Mutations in a minibinder directed at an HNH endonuclease

The target is an HNH endonuclease from Micromonosporaceae, possibly a single domain of the full protein. The site comprises one face of a helix and the loop and strand residues that follow it.

Target sequence: MLCCRCSDKAHAARASAKRAARLAAARLTPLAVTEQERVQLALGDCTYCGAPSTQADHIRPISRDGLDIAENLVPACGACNNDKRAKLLTEWCPERVAYAAASSPKIAVELDRIRPGPPVA

Starting binder, 92 residues: MEETKRKMRKLIRKMKKAFGNLKDLLRFIRYMRRFMRTLDLRPLEKAAKYIQRVGAKFRGSKDQEKKDMIKEAKALMMEMLNAHAEEEAANQ

This is the structural model for those sequences.
Amino acid sequence: MLCCRCSDKAHAARASAKRAARLAAARLTPLAVTEQERVQLALGDCTYCGAPSTQADHIRPISRDGLDIAENLVPACGACNNDKRAKLLTEWCPERVAYAAASSPKIAVELDRIRPGPPVA
Amino acid sequence: MEETKRKMRKLIRKMKKAFGNLKDLLRFIRYMRRFMRTLDLRPLEKAAKYIQRVGAKFRGSKDQEKKDMIKEAKALMMEMLNAHAEEEAANQ
Repeated sequence: MLCCRCSDKAHAARASAKRAARLAAARLTPLAVTEQERVQLALGDCTYCGAPSTQADHIRPISRDGLDIAENLVPACGACNNDKRAKLLTEWCPERVAYAAASSPKIAVELDRIRPGPPVA
Repeated sequence: MEETKRKMRKLIRKMKKAFGNLKDLLRFIRYMRRFMRTLDLRPLEKAAKYIQRVGAKFRGSKDQEKKDMIKEAKALMMEMLNAHAEEEAANQ
């Protein structure tokens, strides 16, 4: 039987490499976020709580088929980004998601994509 | 752009006096000076990261002077970004 600690490290390394490969693939799209857009995001306030942002957050995580494009990126503080992790908006804090949806069209669009409203007759 | 750079250098001197040896501020200054010298956006993004970390430390502070300096720094950075974008568009 392999050492449990060695097996755990091998699983973590493969998961990390898989995430890195998915991110690299997402950045090869023709709609990749520009350096100017990255600066604008870095100077914004956190979409989920209003604190100064320190990161750009993927609204739909790369591991959940999100793209590395401006439409899928919002400013976020470290606390909100760490708490959200790889969750979809519907899997995460409803209070912070509601706050974000009221002020960010990008959040509203992703919420509609996950659970579209009933069709209008 | 040159007037905005002059304002930023003046603000940096004020911030060094007011904040002292705050590590994130010193990193902000380092990257901000690099951007002003080279006009590469990578240092400007890094400067944005560090000024936001300074801002987070003072979010609940009653020290309005420090909070105003942080706000002014971000405003000047946005002015520089817009001027940079206009120059890039004009060179196309």

The binder's helices 3 and 4 lie against this site, which runs from target Glu35 to Thr54. All structures, and all judgments of whether binding strengthens, weakens or holds, are computed rather than measured. Each round mutates the running best and is compared with it.

Round 1. K74Y makes the modelled interface deteriorate sharply. Binder Lys74, in helix 4, rests against target Leu43, whereas the tyrosine variant has no reliably predicted binding position. A rigid ring may fit poorly where a flexible, charged chain lay.

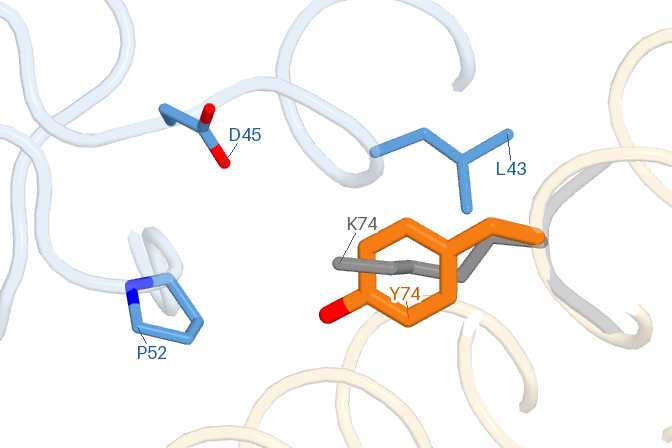
K74Y overlaid on the earlier pose near target Leu43, Asp45 and Pro52, with the old side chain gray, the new one orange and target residues blue. Here and below, any dashes link polar atoms that lie close in one sampled model; some don't hold up in repeat predictions, and the text doesn't count them.

Round 2. With E45S+R53M+A85S, the modelled interface deteriorates. In helix 3, Ser45 trades glutamate's packing against target Arg38 for a hydrogen bond to target Glu35, while Met53, like the arginine, only grazes target Thr54. In helix 4, Ser85 hydrogen-bonds to target Gln36, which alanine merely brushed. Binder Ala48 also loses target Ala42. The new bonds may not repay the lost packing, but no single mutation can be blamed.

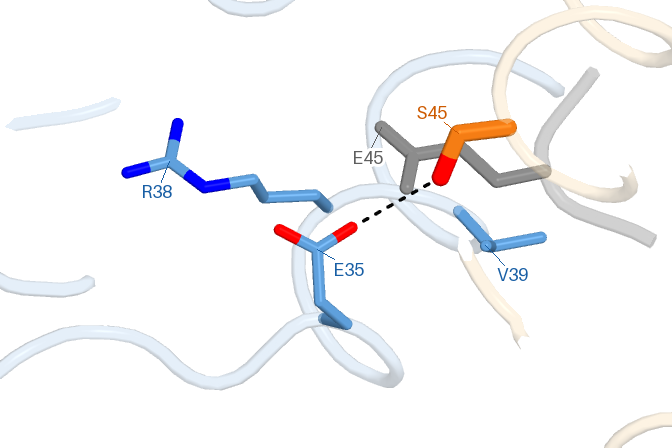
E45S with target Glu35, Arg38 and Val39.

Round 3. M77R brings a large deterioration in the modelled interface. The helix 4 methionine contacts target Leu43, and with arginine no dependable arrangement of the complex emerges. A polar, charged group is probably costly beside this hydrophobic side chain.

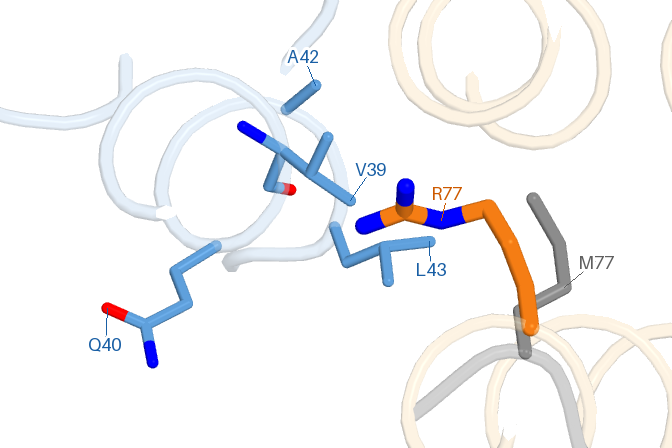
M77R overlaid on the earlier pose near target Val39, Gln40, Ala42 and Leu43.

Round 4. P43D improves the modelled interface and enters the running best. Neither proline nor aspartate at this helix 3 position touches the target consistently. Binder Arg42 now meets target Glu35, although binder Glu45 also approaches that like charge and binder Gln52 loses target Ser53. The benefit seems indirect, perhaps because replacing proline lets the helix settle differently.

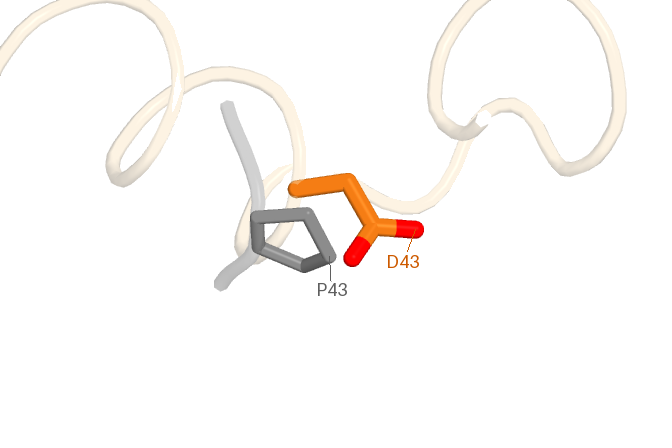
P43D, with no target residue near enough to draw.

Round 5. Under Q52S+R59L+K74Y, the modelled interface deteriorates severely. Binder Gln52, in helix 3, had hydrogen-bonded to the backbone of target Ala42, Leu43 and Gly44. Binder Arg59, further along, lay against target Ala51 and Pro52, and binder Lys74 against target Leu43. The variant cannot be placed with confidence. K74Y was damaging alone, so little follows about the other mutations.

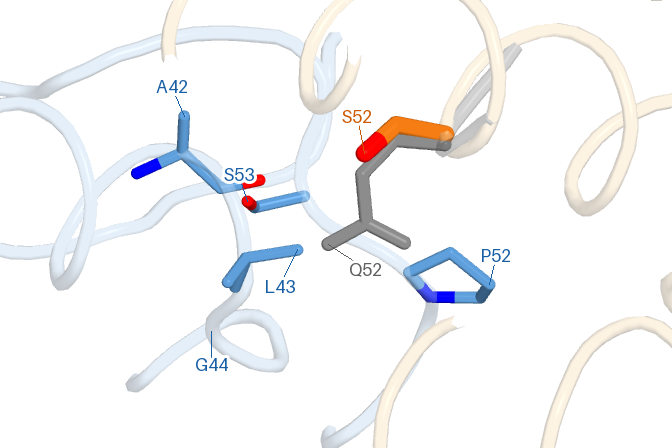
Q52S overlaid on the earlier pose near target Ala42, Leu43, Gly44, Pro52 and Ser53.

Round 6. Q52M leaves the modelled interface about level and is not kept. Methionine gives up glutamine's hydrogen bonds to the target backbone, retains contact with target Leu43 and adds target Pro52. Nonpolar packing by a chain of similar length appears to compensate for the bonds.

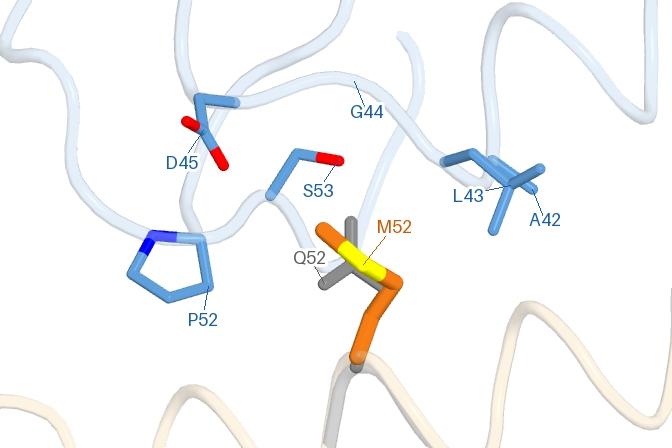
Q52M with target Ala42, Leu43, Gly44, Asp45, Pro52 and Ser53.

Round 7. M77H causes the modelled interface to deteriorate greatly. Methionine's contact with target Leu43 gives way to an uncertain placement of the binder. Histidine and arginine differ in shape but are both polar, suggesting that this position needs a nonpolar side chain.

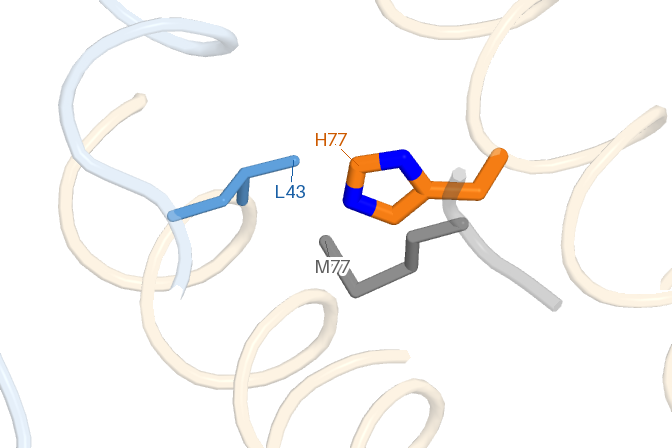
M77H with target Leu43.

Round 8. After E45V, the modelled interface deteriorates. Valine keeps the contact with target Arg38, adds target Val39 and removes the like charge near target Glu35. Binder Gln52 gains target Pro52 and Ser53, while binder Arg59 loses target Pro52. These contacts do not readily explain the decline, though valine's low helix propensity may contribute.

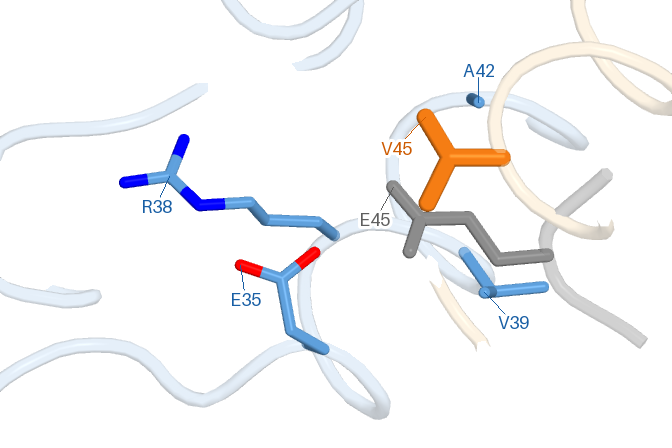
E45V with target Glu35, Arg38, Val39 and Ala42.

Round 9. L81I also makes the modelled interface deteriorate. Both side chains reach from helix 4 to target Gln36, Val39 and Gln40, so the contacts offer no explanation. Isoleucine branches closer to the backbone and may fit less comfortably.

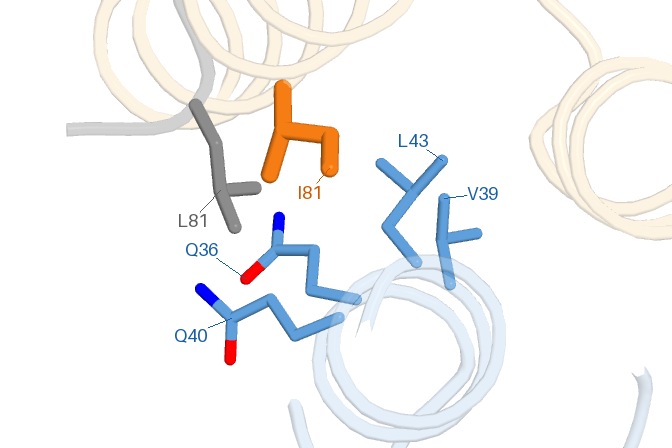
L81I with target Gln36, Val39, Gln40 and Leu43.

Round 10. For L44F, the modelled interface deteriorates markedly. Leucine in helix 3 contacts target Val39, and phenylalanine extends to target Leu43 as well. Binder Arg42 loses target Glu35, binder Glu45 moves from target Glu35 and Arg38 to Val39, and binder Gln52 gains target Pro52 and Ser53. The ring may push the helix out of its preferred seat.

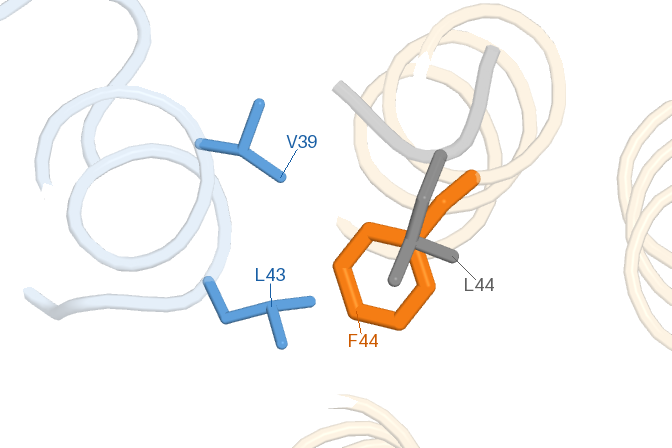
L44F with target Val39 and Leu43.

Round 11. L44V yields a deterioration in the modelled interface. Valine only skims target Val39, which leucine packed against. Binder Arg42, Glu45 and Ala48 lose target Glu35, Arg38 and Ala42, respectively, while binder Glu45 gains target Val39 and binder Gln52 gains target Ser53. As with phenylalanine, the side chain's shape may shift helix 3.

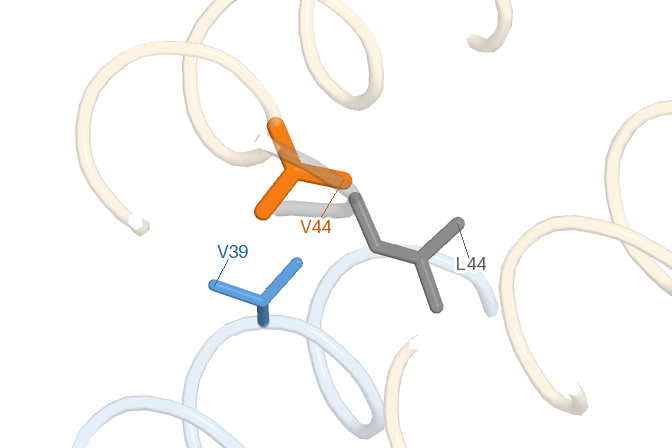
L44V with target Val39.

Round 12. With R59H, the modelled interface improves, and the running best takes on this mutation. Histidine contacts target Ala51 and Pro52 just as arginine did, so the gain has no evident source in the contacts. A compact, largely neutral ring may suit this nonpolar loop better than a long cation.

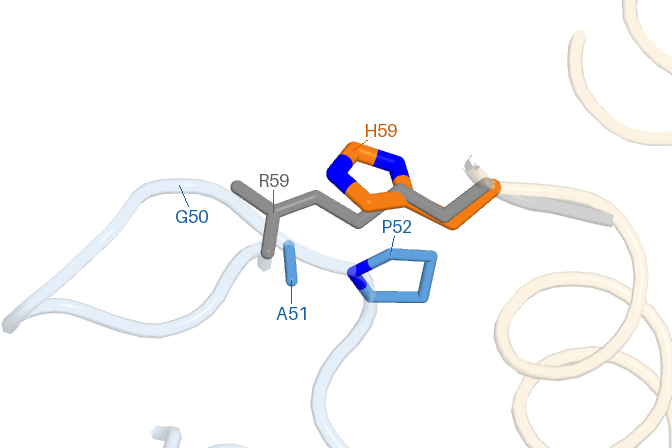
R59H, with the old binder overlaid on the new pose, near target Gly50, Ala51 and Pro52.

Round 13. E45P+L81K+A85I makes the modelled interface deteriorate steeply. Previously, binder Glu45 lay against target Arg38, binder Leu81 against target Gln36, Val39 and Gln40, and binder Ala85 at the edge of target Gln36. Now no binding mode is well defined. Proline could distort helix 3 and lysine could bury a charge, but their effects cannot be separated.

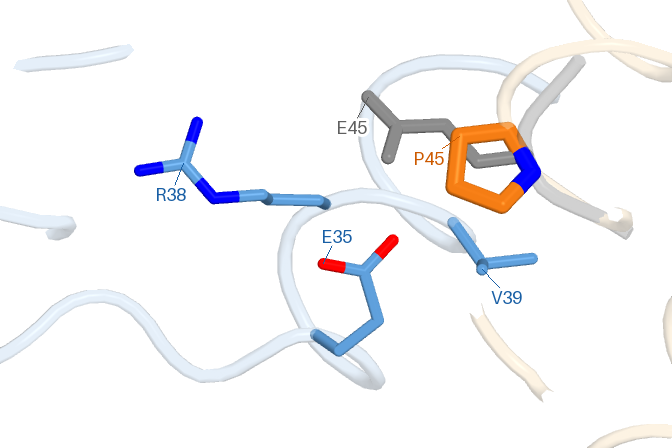
E45P overlaid on the earlier pose near target Glu35, Arg38 and Val39.

Round 14. From R42Q+A48R+E88R comes a large deterioration of the modelled interface. Binder Arg42 had touched target Glu35, and binder Ala48, in helix 3, sat against target Ala42 and Leu43. Binder Glu88, in helix 4, had no lasting contact. The variant's position is unresolved. Crowding by arginine in alanine's small space is plausible, though not tested alone.

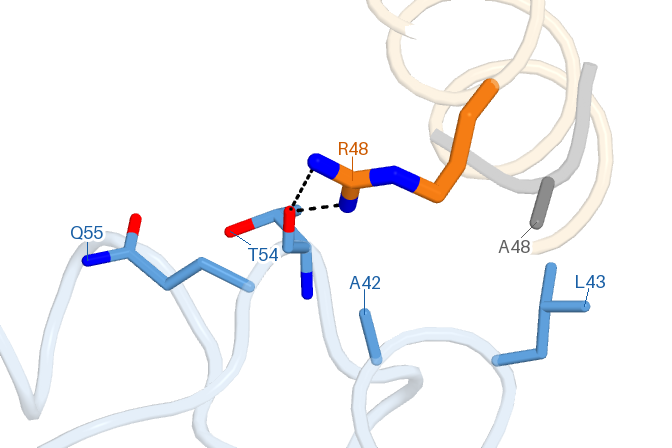
A48R with target Ala42, Leu43, Thr54 and Gln55.

Round 15. G55A+A56V+A85M improves the modelled interface, and all three mutations join the running best. In helix 3, Ala55 packs against target Pro52, which glycine only grazed, while Val56 remains as marginal to target Pro52 and Thr54 as alanine was. Binder Met85 turns a faint touch on target Gln36 into packing. Binder Leu41 loses target Gln36, and binder Gln52 regains target Ser53. Filling gaps at both ends of the site probably helps, although the credit cannot be divided.

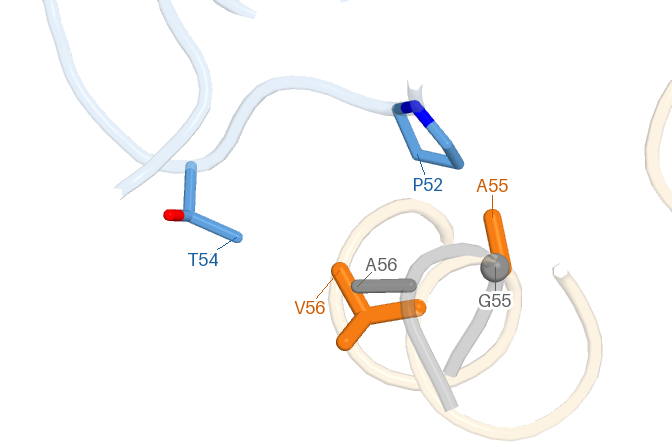
G55A and A56V with target Pro52 and Thr54.

Round 16. On introducing L81D, the modelled interface deteriorates drastically. Leucine covered target Gln36, Val39 and Gln40, whereas the aspartate variant finds no convincing placement. A short, charged side chain likely supplies neither the shape nor the hydrophobic surface needed.

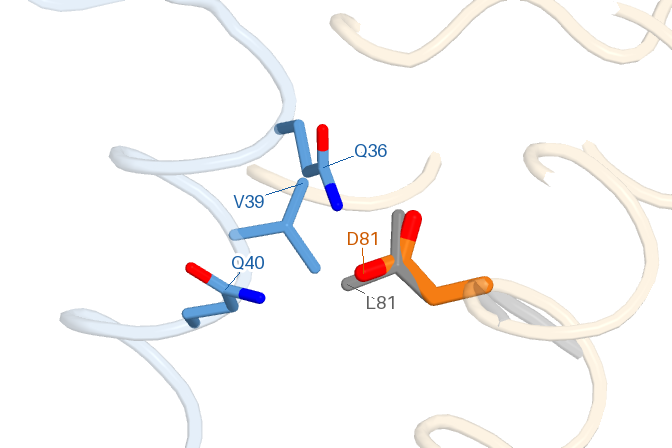
L81D overlaid on the earlier pose near target Gln36, Val39 and Gln40.

Round 17. L44A leaves the modelled interface essentially unchanged and is not retained. Alanine still contacts target Val39. Binder Arg42 and Glu45 move away from target Glu35, while binder Asp40 approaches that like charge. Leucine's bulk thus seems dispensable in this background, and the earlier losses may reflect phenylalanine's ring and valine's branching near the backbone.

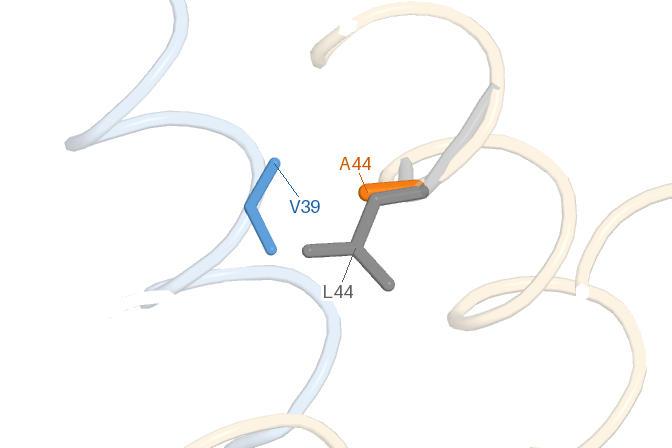
L44A with target Val39.

Round 18. With L41N+E45R+H59M, the modelled interface holds steady, and the running best stands. In helix 3, Asn41 only brushes target Glu35, Gln36 and Val39, where leucine packed against Glu35. Binder Arg45 forms a salt bridge with target Glu35 but still lies against target Arg38, exchanging one like-charge pairing for another. Binder Met59 preserves the contacts with target Ala51 and Pro52. Gains and losses may cancel.

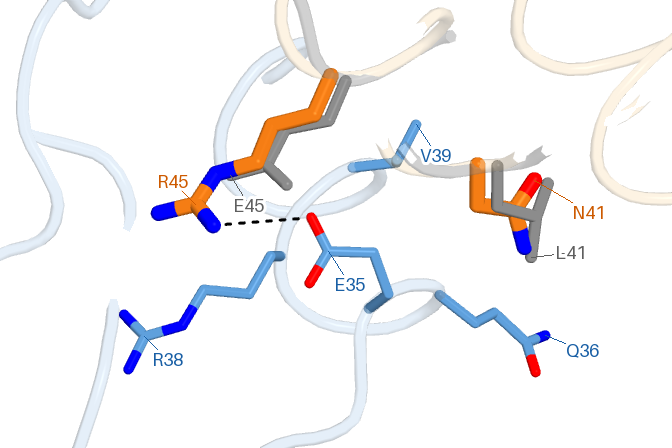
E45R and L41N with target Glu35, Gln36, Arg38 and Val39.

Round 19. M78W neither improves nor worsens the modelled interface appreciably and is set aside. Tryptophan in helix 4 keeps methionine's contact with target Leu43 and adds target Gln40. Binder Lys74 loses target Leu43, and binder Leu81 loses target Gln36 and Gln40, while binder Leu41 gains target Gln36 and Val39. The ring appears to redistribute packing without net benefit.

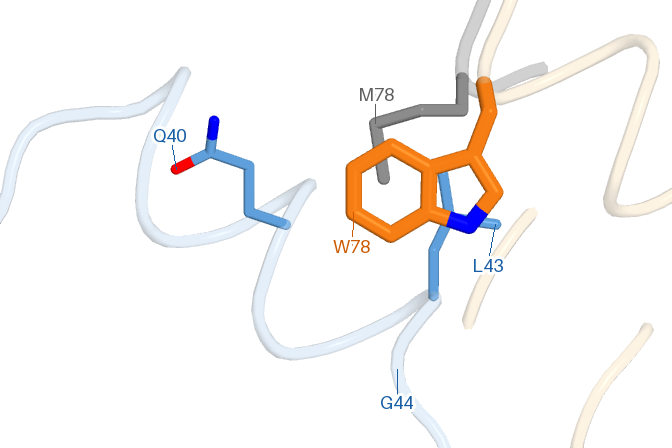
M78W with target Gln40, Leu43 and Gly44.

The best design overall is that of round 15, carrying P43D+G55A+A56V+R59H+A85M. Its interface is confidently modelled and predicted to be far better than the starting one.

Final binder: MEETKRKMRKLIRKMKKAFGNLKDLLRFIRYMRRFMRTLDLRDLEKAAKYIQRVAVKFHGSKDQEKKDMIKEAKALMMEMLNAHMEEEAANQ

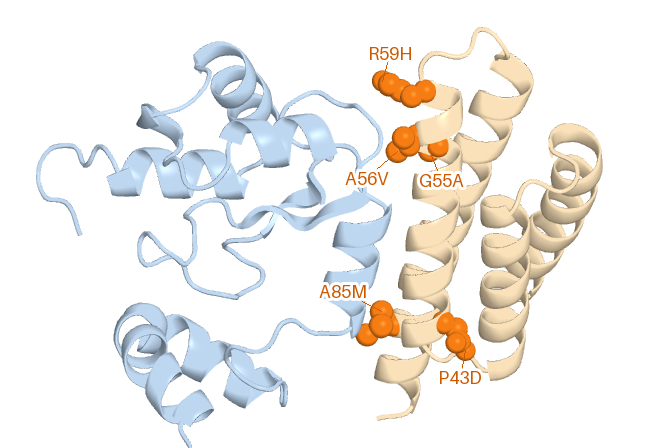
The final complex, with the target pale blue, the binder pale orange and side chains that differ from the start as orange spheres.

The predictions favor a largely nonpolar surface around target Val39 and Leu43. On the binder, this means methionine at 77, leucine at 81, methionine or tryptophan at 78, leucine or alanine at 44, and probably a small residue at 48. Binder Lys74 lies against target Leu43 and, in the final model, forms a salt bridge with target Asp45. Binder position 52 accepts glutamine for backbone hydrogen bonds or methionine for packing.

At the edges, the models prefer binder His59 against target Ala51 and Pro52, aspartate over proline at binder position 43, and binder Ala55, Val56 and Met85 as a set. Near target Glu35 and Arg38, binder position 45 fares best in designs with a long, charged side chain. The predictions disfavor polar residues at binder position 77, charge or isoleucine at 81, tyrosine at 74, and phenylalanine or valine at 44, as well as valine at 45.